Interviewer: The target is hydroxypyruvate isomerase from the Terrabacteria group: MRFSANVCMLFCELPFLARFEAAAACGFGAVELWWPAGLDHGALGEAVRRAGVEVALMNLDAGDVAGGDRGYVNDASRSAEFRRHVPAALDLAERLGCRQVNALAGRALPGVDAGAQLATARENIGFAADAAAQRGIRVVIEPVNPVENPGYLLPHSGECADFIASLGRENVRLQYDVYHAQRTEGELSETIARLLPTIGHVQIADAPGRGEPGTGEIRFAHVLGLLERLGYAGHVGLEYRPTTPATADSFGWIEELGLTRR

The starting nanobody is: EVQLVESGGGLVQPGGSLRLSCAASMFTFSDYQMGWFRQAPGQEREFVAWILYNGFSTYYSDSAKGRFTISRDNAKNTVYLQMNSLKPEDTGVYFCAFPSYYYGGPGGFSSWGQGTQVTVSS

Structure prediction before any mutation:
Amino acid sequence: MRFSANVCMLFCELPFLARFEAAAACGFGAVELWWPAGLDHGALGEAVRRAGVEVALMNLDAGDVAGGDRGYVNDASRSAEFRRHVPAALDLAERLGCRQVNALAGRALPGVDAGAQLATARENIGFAADAAAQRGIRVVIEPVNPVENPGYLLPHSGECADFIASLGRENVRLQYDVYHAQRTEGELSETIARLLPTIGHVQIADAPGRGEPGTGEIRFAHVLGLLERLGYAGHVGLEYRPTTPATADSFGWIEELGLTRR
Amino acid sequence: EVQLVESGGGLVQPGGSLRLSCAASMFTFSDYQMGWFRQAPGQEREFVAWILYNGFSTYYSDSAKGRFTISRDNAKNTVYLQMNSLKPEDTGVYFCAFPSYYYGGPGGFSSWGQGTQVTVSS
Repeated sequence: MRFSANVCMLFCELPFLARFEAAAACGFGAVELWWPAGLDHGALGEAVRRAGVEVALMNLDAGDVAGGDRGYVNDASRSAEFRRHVPAALDLAERLGCRQVNALAGRALPGVDAGAQLATARENIGFAADAAAQRGIRVVIEPVNPVENPGYLLPHSGECADFIASLGRENVRLQYDVYHAQRTEGELSETIARLLPTIGHVQIADAPGRGEPGTGEIRFAHVLGLLERLGYAGHVGLEYRPTTPATADSFGWIEELGLTRR
Repeated sequence: EVQLVESGGGLVQPGGSLRLSCAASMFTFSDYQMGWFRQAPGQEREFVAWILYNGFSTYYSDSAKGRFTISRDNAKNTVYLQMNSLKPEDTGVYFCAFPSYYYGGPGGFSSWGQGTQVTVSS
């Protein structure tokens, strides 16, 4: 089992660039991050290099997230914006040694046909996938729960897998986030087994509450054991809100499950 | 678009107290760190305090430590600054802020409210 520490949700008690070394000090060999809007890319690359960590995943720009955006590939009026972002984001991914990027699909636009939005998303994600393929980078698409993200365009893993198949690109895979799946559809074991060939990245947090494993109702011994038994070779991203004041105190569940942080 | 609306400012004598509030229209307020900054006339904005999403992890400037308390109510999408033992040098416009995405610490805040005036007159 290979874990990646999400430095956008973990170590929030620290300045952002300090989080990479903090993850390494906790024993993690890999990290993941969202789009680092407004951050100096050189400083980010240096922080990753000094920490000696692998970058397992980076999100593409998702828009004004605080204002409610969850991606904008579904918005035809913003296609040019997205397509200009893609080369710059892939340049950063290469600088970080990151070979996997997540493209969020967006929340449904009021008054716009859902089929039209999906067609727009297909064109924009196809563009990103083609650009990424030239650099040896994979795109992942993540189902996101609609309870916390009303109107999310692709909230179900099966529909997201169908969307991925419709792209006809070999370098597009599913990002299966156990937290979002539990909040949306459940059936974690059956869905993982069915969709495993499509899964490029896994993320975990407990539900309810999005805390570390053991703070909610999900039986992670079973879920992580299943991933191992099925031969999942990717990373498992830790994308949770620690229930402890210091993030470093929230990792004891790893050893309790007989796993290692590397 | 996120709106941040500060309130609770006013005129107060040295040694007095004020409680500032900031109402936020963030989509998921409980995901964000929140901070207070202030700006005296002709000066740059300076850090006062910030609070992590969990409501427990707080940080203060040297001038605020021991006198000011930051807190938050995630159910009401509101962050507060309780200011005690006010001094004339605390005079300025007070702004609440959140980081542009997920940055911690005083250097990461980039989105601001309209501000509320605090005047401490001798």

All structures and changes in binding here are computed by a model that assesses predicted interfaces, and none is measured.

Counting sequentially along each chain, the first step swaps binder Tyr32 to Phe. What happens?

Designer: Tyr32, in CDR1, rests against target Ala66 and hydrogen bonds to its backbone. With Phe, predicted affinity is lower, so Tyr stays. The variant has no reliable pose, but Phe lacks the hydroxyl, and losing that bond is a plausible cause.

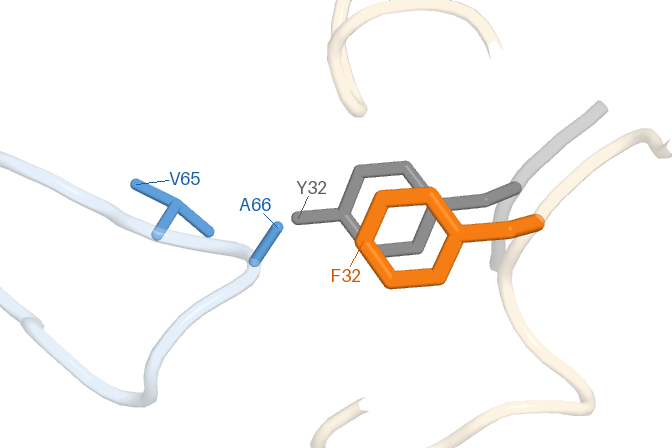
Binder Tyr32 to Phe beside target Val65 and Ala66, with the old side chain gray, the new one orange and target residues blue. In every panel, a dashed line is a polar contact in that particular model; the text goes by what most predictions agree on, which may be fewer bonds.

Interviewer: What about Leu52 to Thr, in the binder's CDR2?

Designer: Leu52 lies against target Cys12. The swap scores below the start and is dropped. Its contacts are uncertain, though the shorter, more polar Thr may cover that cysteine less well.

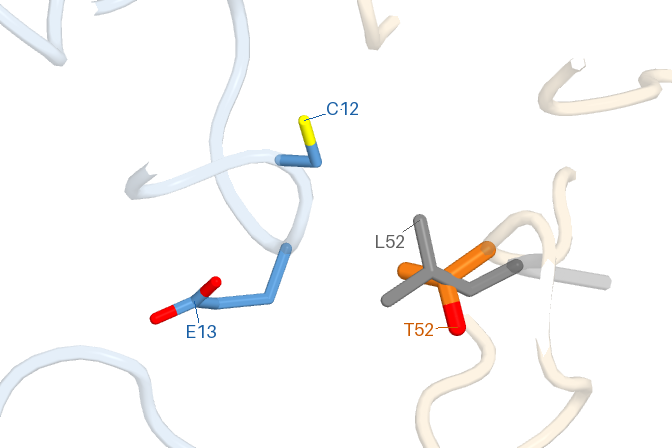
Binder Leu52 to Thr, with target Cys12 and Glu13.

Interviewer: And binder Gln33 to Gly, in CDR1?

Designer: Gln33 only grazes target Cys12 and Arg19, yet predicted affinity is lower without it, so it remains. The model cannot place this variant with confidence. Removing the side chain might leave a gap or loosen the loop.

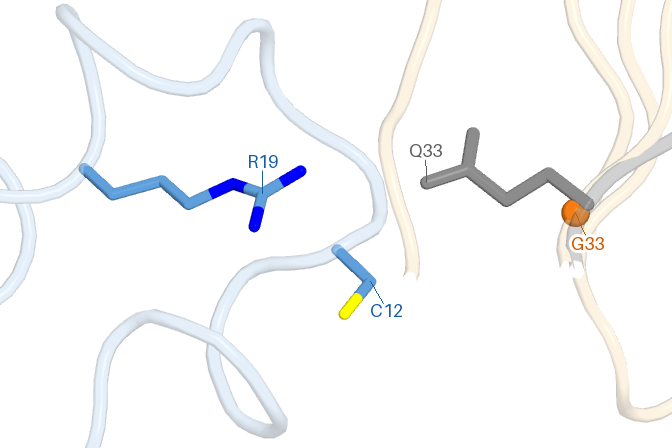
Binder Gln33 to Gly, with target Cys12 and Arg19.

Interviewer: In the same loop, how does Phe27 to Ile fare?

Designer: Phe27 nestles among target Gly68, Arg70, Arg107 and Pro150, and its backbone hydrogen bonds to that of Ala66. Ile scores below the start, which remains the running best. Without a dependable pose, I can only infer that a flat ring spans this patch better than a smaller, branched side chain.

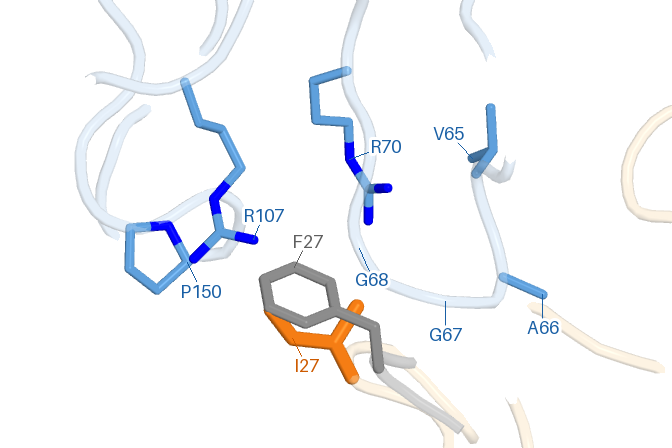
Binder Phe27 to Ile, with target Ala66, Gly68, Arg70, Arg107 and Pro150.

Interviewer: What does Pro99 to Ala do in the binder's CDR3?

Designer: Pro99 has no lasting contact with the target. Predicted affinity is about the same, and the swap is not carried forward. Ala makes no steady contact either. Binder Phe56 picks up target Pro245 and binder Tyr102 picks up target Leu39, without evident benefit.

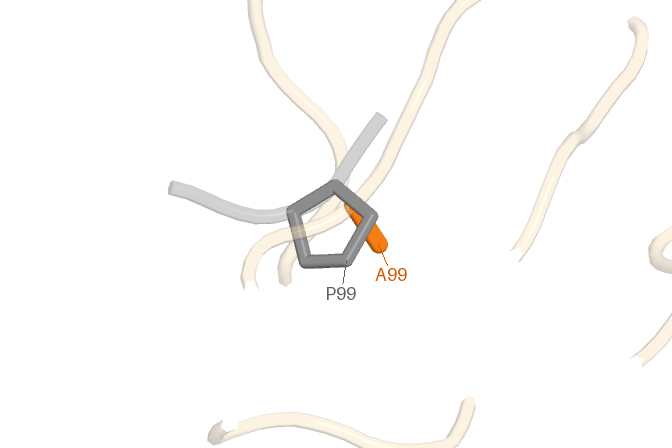
Binder Pro99 to Ala, with no target residue near enough to draw.

Interviewer: This step pairs Ser100 to Leu with Gly107 to Glu, both in CDR3. What follows?

Designer: Ser100 brushes target Ala37, while Gly107 has no steady partner. The pair scores above the start and becomes the running best. Leu100 now packs against Ala37, whereas Glu107 has no settled contact at this stage. Added nonpolar packing may help, but the swaps come together, so neither can take the credit.

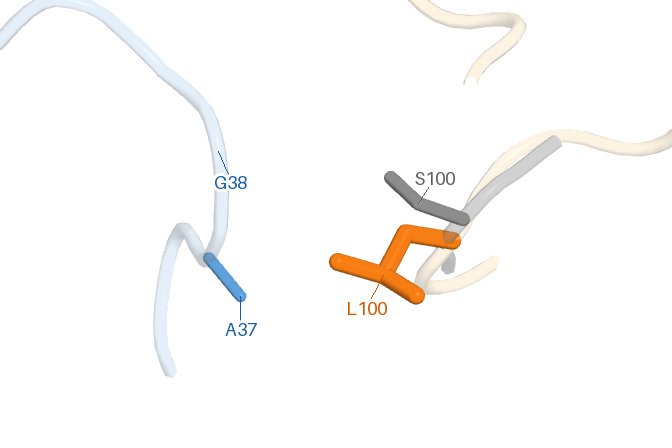
Binder Ser100 to Leu, with target Ala37 and Gly38.

Interviewer: On that background, what about binder Tyr102 to Pro?

Designer: Here the CDR3 tyrosine leans on target Trp34. Predicted affinity is higher with Pro, which is kept. Pro still meets Trp34. Elsewhere, binder Phe56 gains target Thr243 and Thr244, and binder Tyr103 leaves target Leu39. Proline restricts the backbone, so it may hold the loop in a shape that suits this surface.

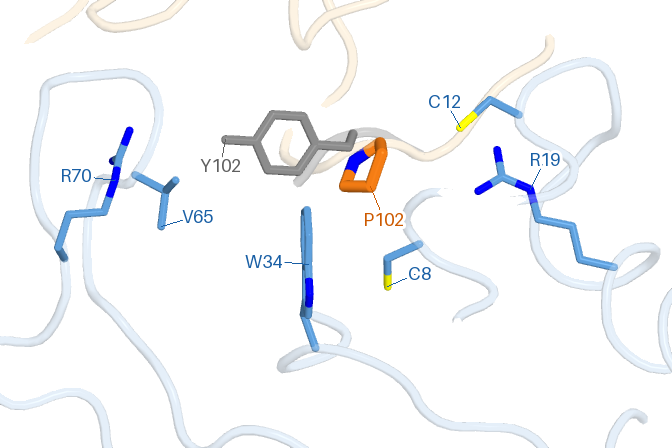
Binder Tyr102 to Pro, with target Cys8, Arg19, Trp34 and Val65.

Interviewer: How does Phe56 to Trp, in CDR2, compare?

Designer: Phe56 lies along the target loop of Thr243, Thr244 and Pro245. Trp scores above the running best and is carried forward. It touches the same residues, and its larger ring system probably covers them more fully. Binder Phe27 meanwhile loses contact with target Pro150.

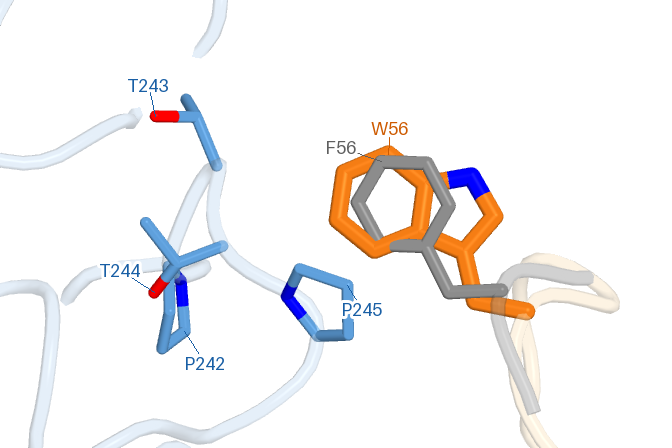
Binder Phe56 to Trp, with target Pro242 through Pro245.

Interviewer: What comes of combining Met26 to Tyr in CDR1 with Pro102 to Gly in CDR3?

Designer: In this comparison, Met26 skims target Ala66 and Pro102 skims target Cys8. Predicted affinity is far lower, and neither swap is kept. Tyr26 still just reaches Ala66, and Gly102 lightly touches Cys8 and Trp34. Binder Glu1 even moves away from the like charge of target Asp64, so the contacts don't explain the drop. Glycine may make CDR3 too flexible, but its effect cannot be separated from that of Tyr26.

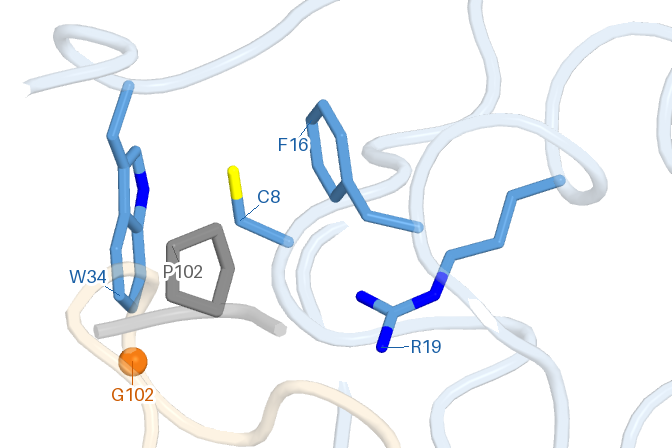
Binder Pro102 to Gly, with target Cys8, Phe16, Arg19 and Trp34.

Interviewer: And Tyr53 to Arg, in CDR2?

Designer: Tyr53 sits against target Cys12. Arg scores far below the running best, so Tyr stays. Arg hydrogen bonds to the backbone of target Cys8 and presses against target Arg241. Other hydrogen bonds appear, but binder Leu100 loses target Ala37 and binder Tyr101 loses target Trp34. Bringing positive charges together while disturbing CDR3 packing probably outweighs the new bonds.

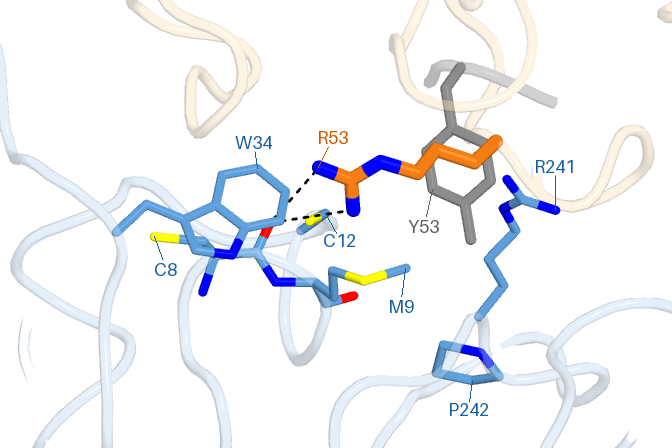
Binder Tyr53 to Arg, with target Cys8, Cys12 and Arg241.

Interviewer: What happens with binder Gln33 to Met?

Designer: In the running best, Gln33 hydrogen bonds to the backbone of target Cys12. Predicted affinity is far lower with Met, and Gln is retained. Met makes only glancing contact with Cys12. It is similar in size but lacks the amide, as Gly does, which suggests that the polar group matters here.

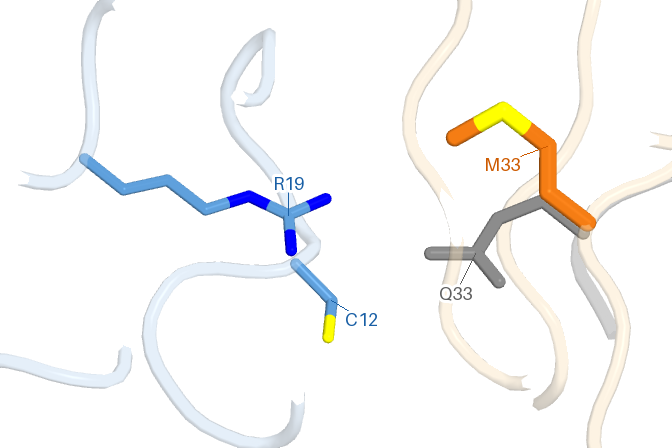
Binder Gln33 to Met, with target Cys12 and Arg19.

Interviewer: How about Gly104 to Asp, in CDR3?

Designer: Gly104 is just within reach of target Arg19. The variant scores about level with the running best, which stays unchanged. Asp grazes target Phe16, Arg19 and Ala37 but forms no salt bridge, which may be why an opposite charge near the arginine brings no advantage.

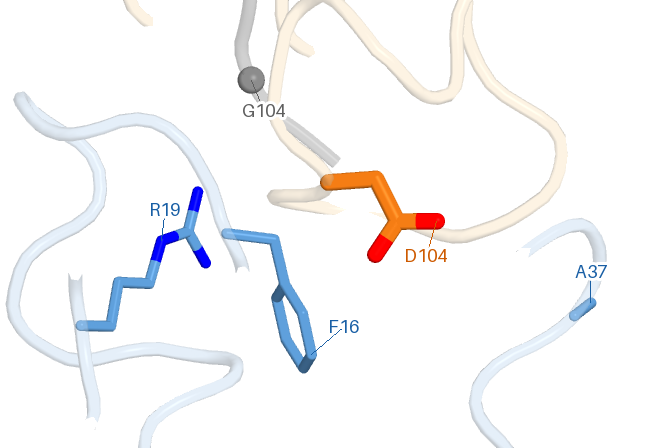
Binder Gly104 to Asp, with the old binder laid onto the new pose beside target Phe16, Arg19 and Ala37.

Interviewer: In that same loop, what does Tyr101 to Leu do?

Designer: Tyr101 contacts target Trp34 and Val65. Leu gives higher predicted affinity and joins the running best. It lies against target Phe16 instead, while binder Tyr103 reaches target Arg241. Binder Leu52 shifts from target Cys12 to Glu13, which binder Trp50 leaves. The loop seems to settle differently, with position 101 facing another nonpolar patch.

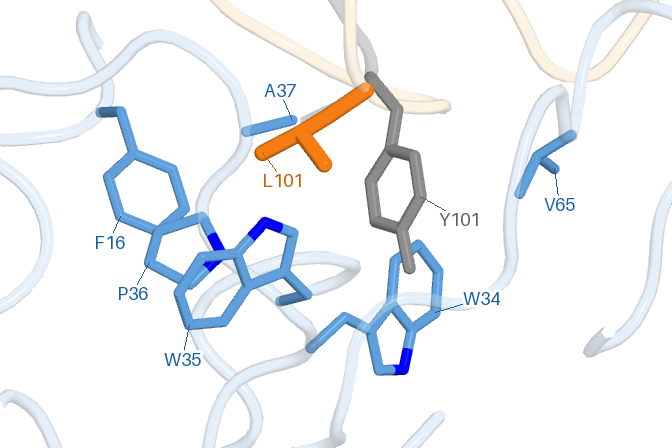
Binder Tyr101 to Leu, with target Phe16, Trp34 and Val65.

Interviewer: And swapping that Leu101 to Phe?

Designer: Leu101 has target Phe16 as its packing partner. Phe scores above it and is adopted. The ring keeps Phe16 and adds target Pro36, Ala37 and Leu39. Binder Tyr103 trades packing against target Arg241 for Cys8 and Cys12, and binder Gln33 loses its bond to Cys12. A wholly nonpolar ring likely fills this patch better than Leu, without the hydroxyl that Tyr would have to bury.

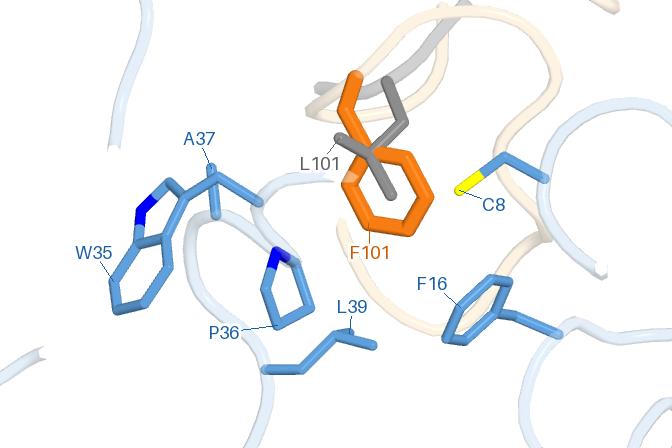
Binder Leu101 to Phe, with target Phe16, Pro36, Ala37 and Leu39.

Interviewer: What about Gly105 to Thr, also in CDR3?

Designer: Gly105 lightly touches target Phe16 and Arg19. Predicted affinity is lower with Thr, so Gly stays. Thr meets target Pro15 and hydrogen bonds to the Phe16 backbone, and binder Gln33 regains its bond. However, binder Pro106 loses Pro15, and binder Glu107 loses its packing against target Leu17 and Leu39. The added side chain seems to make its contacts at its neighbors' expense.

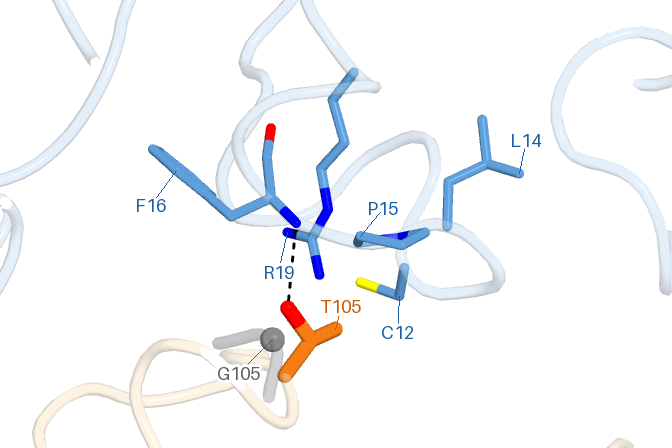
Binder Gly105 to Thr, with target Pro15, Phe16 and Arg19.

Interviewer: Which variant ranks highest overall?

Designer: The one carrying Phe56 to Trp, Ser100 to Leu, Tyr101 to Phe, Tyr102 to Pro and Gly107 to Glu. Its predicted affinity is far higher than the start's, and its interface is modelled with confidence.

Its sequence is: EVQLVESGGGLVQPGGSLRLSCAASMFTFSDYQMGWFRQAPGQEREFVAWILYNGWSTYYSDSAKGRFTISRDNAKNTVYLQMNSLKPEDTGVYFCAFPLFPYGGPEGFSSWGQGTQVTVSS

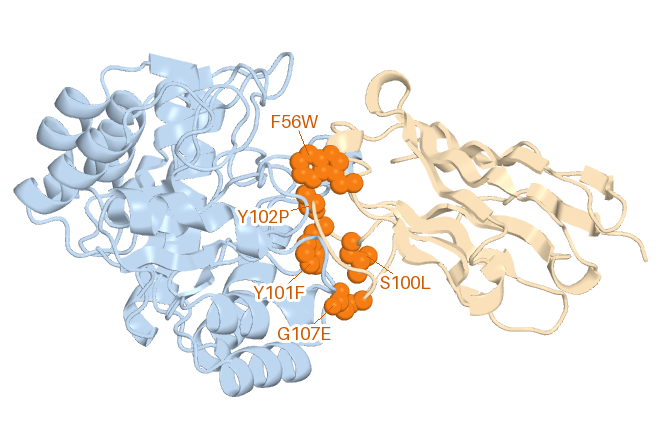
The whole final complex, with the target pale blue, the binder pale orange and side chains that differ from the start as orange spheres.

Interviewer: So what does this target want from a binder?

Designer: The predictions favor a largely nonpolar CDR3 face. That means Leu100 against target Ala37 and Gly38, Phe101 in the patch around target Phe16, and a rigid Pro102 against target Trp34 and Val65. Binder Tyr103 covers target Cys8, Met9, Cys12 and Trp34 and hydrogen bonds to Arg19 and Arg241. In this design binder Glu107 also bonds to the backbone of target Phe16 and Leu17, though its own contribution is never isolated.

In the other loops, they favor aromatic side chains: Phe27 by target Arg70 and Arg107, Tyr32 with its hydroxyl at target Ala66, Tyr53 on target Cys12, and a broad Trp56 along target Thr243 to Pro245. A nonpolar Leu52 and a polar Gln33 are also preferred in the binder.

They weigh against smaller side chains at binder positions 27 and 52, a positive charge at 53 beside target Arg241, Thr in place of Gly105, and Gly102 combined with Tyr26. Extra hydrogen bonds are not favored in the variants where they come at the cost of existing CDR3 packing.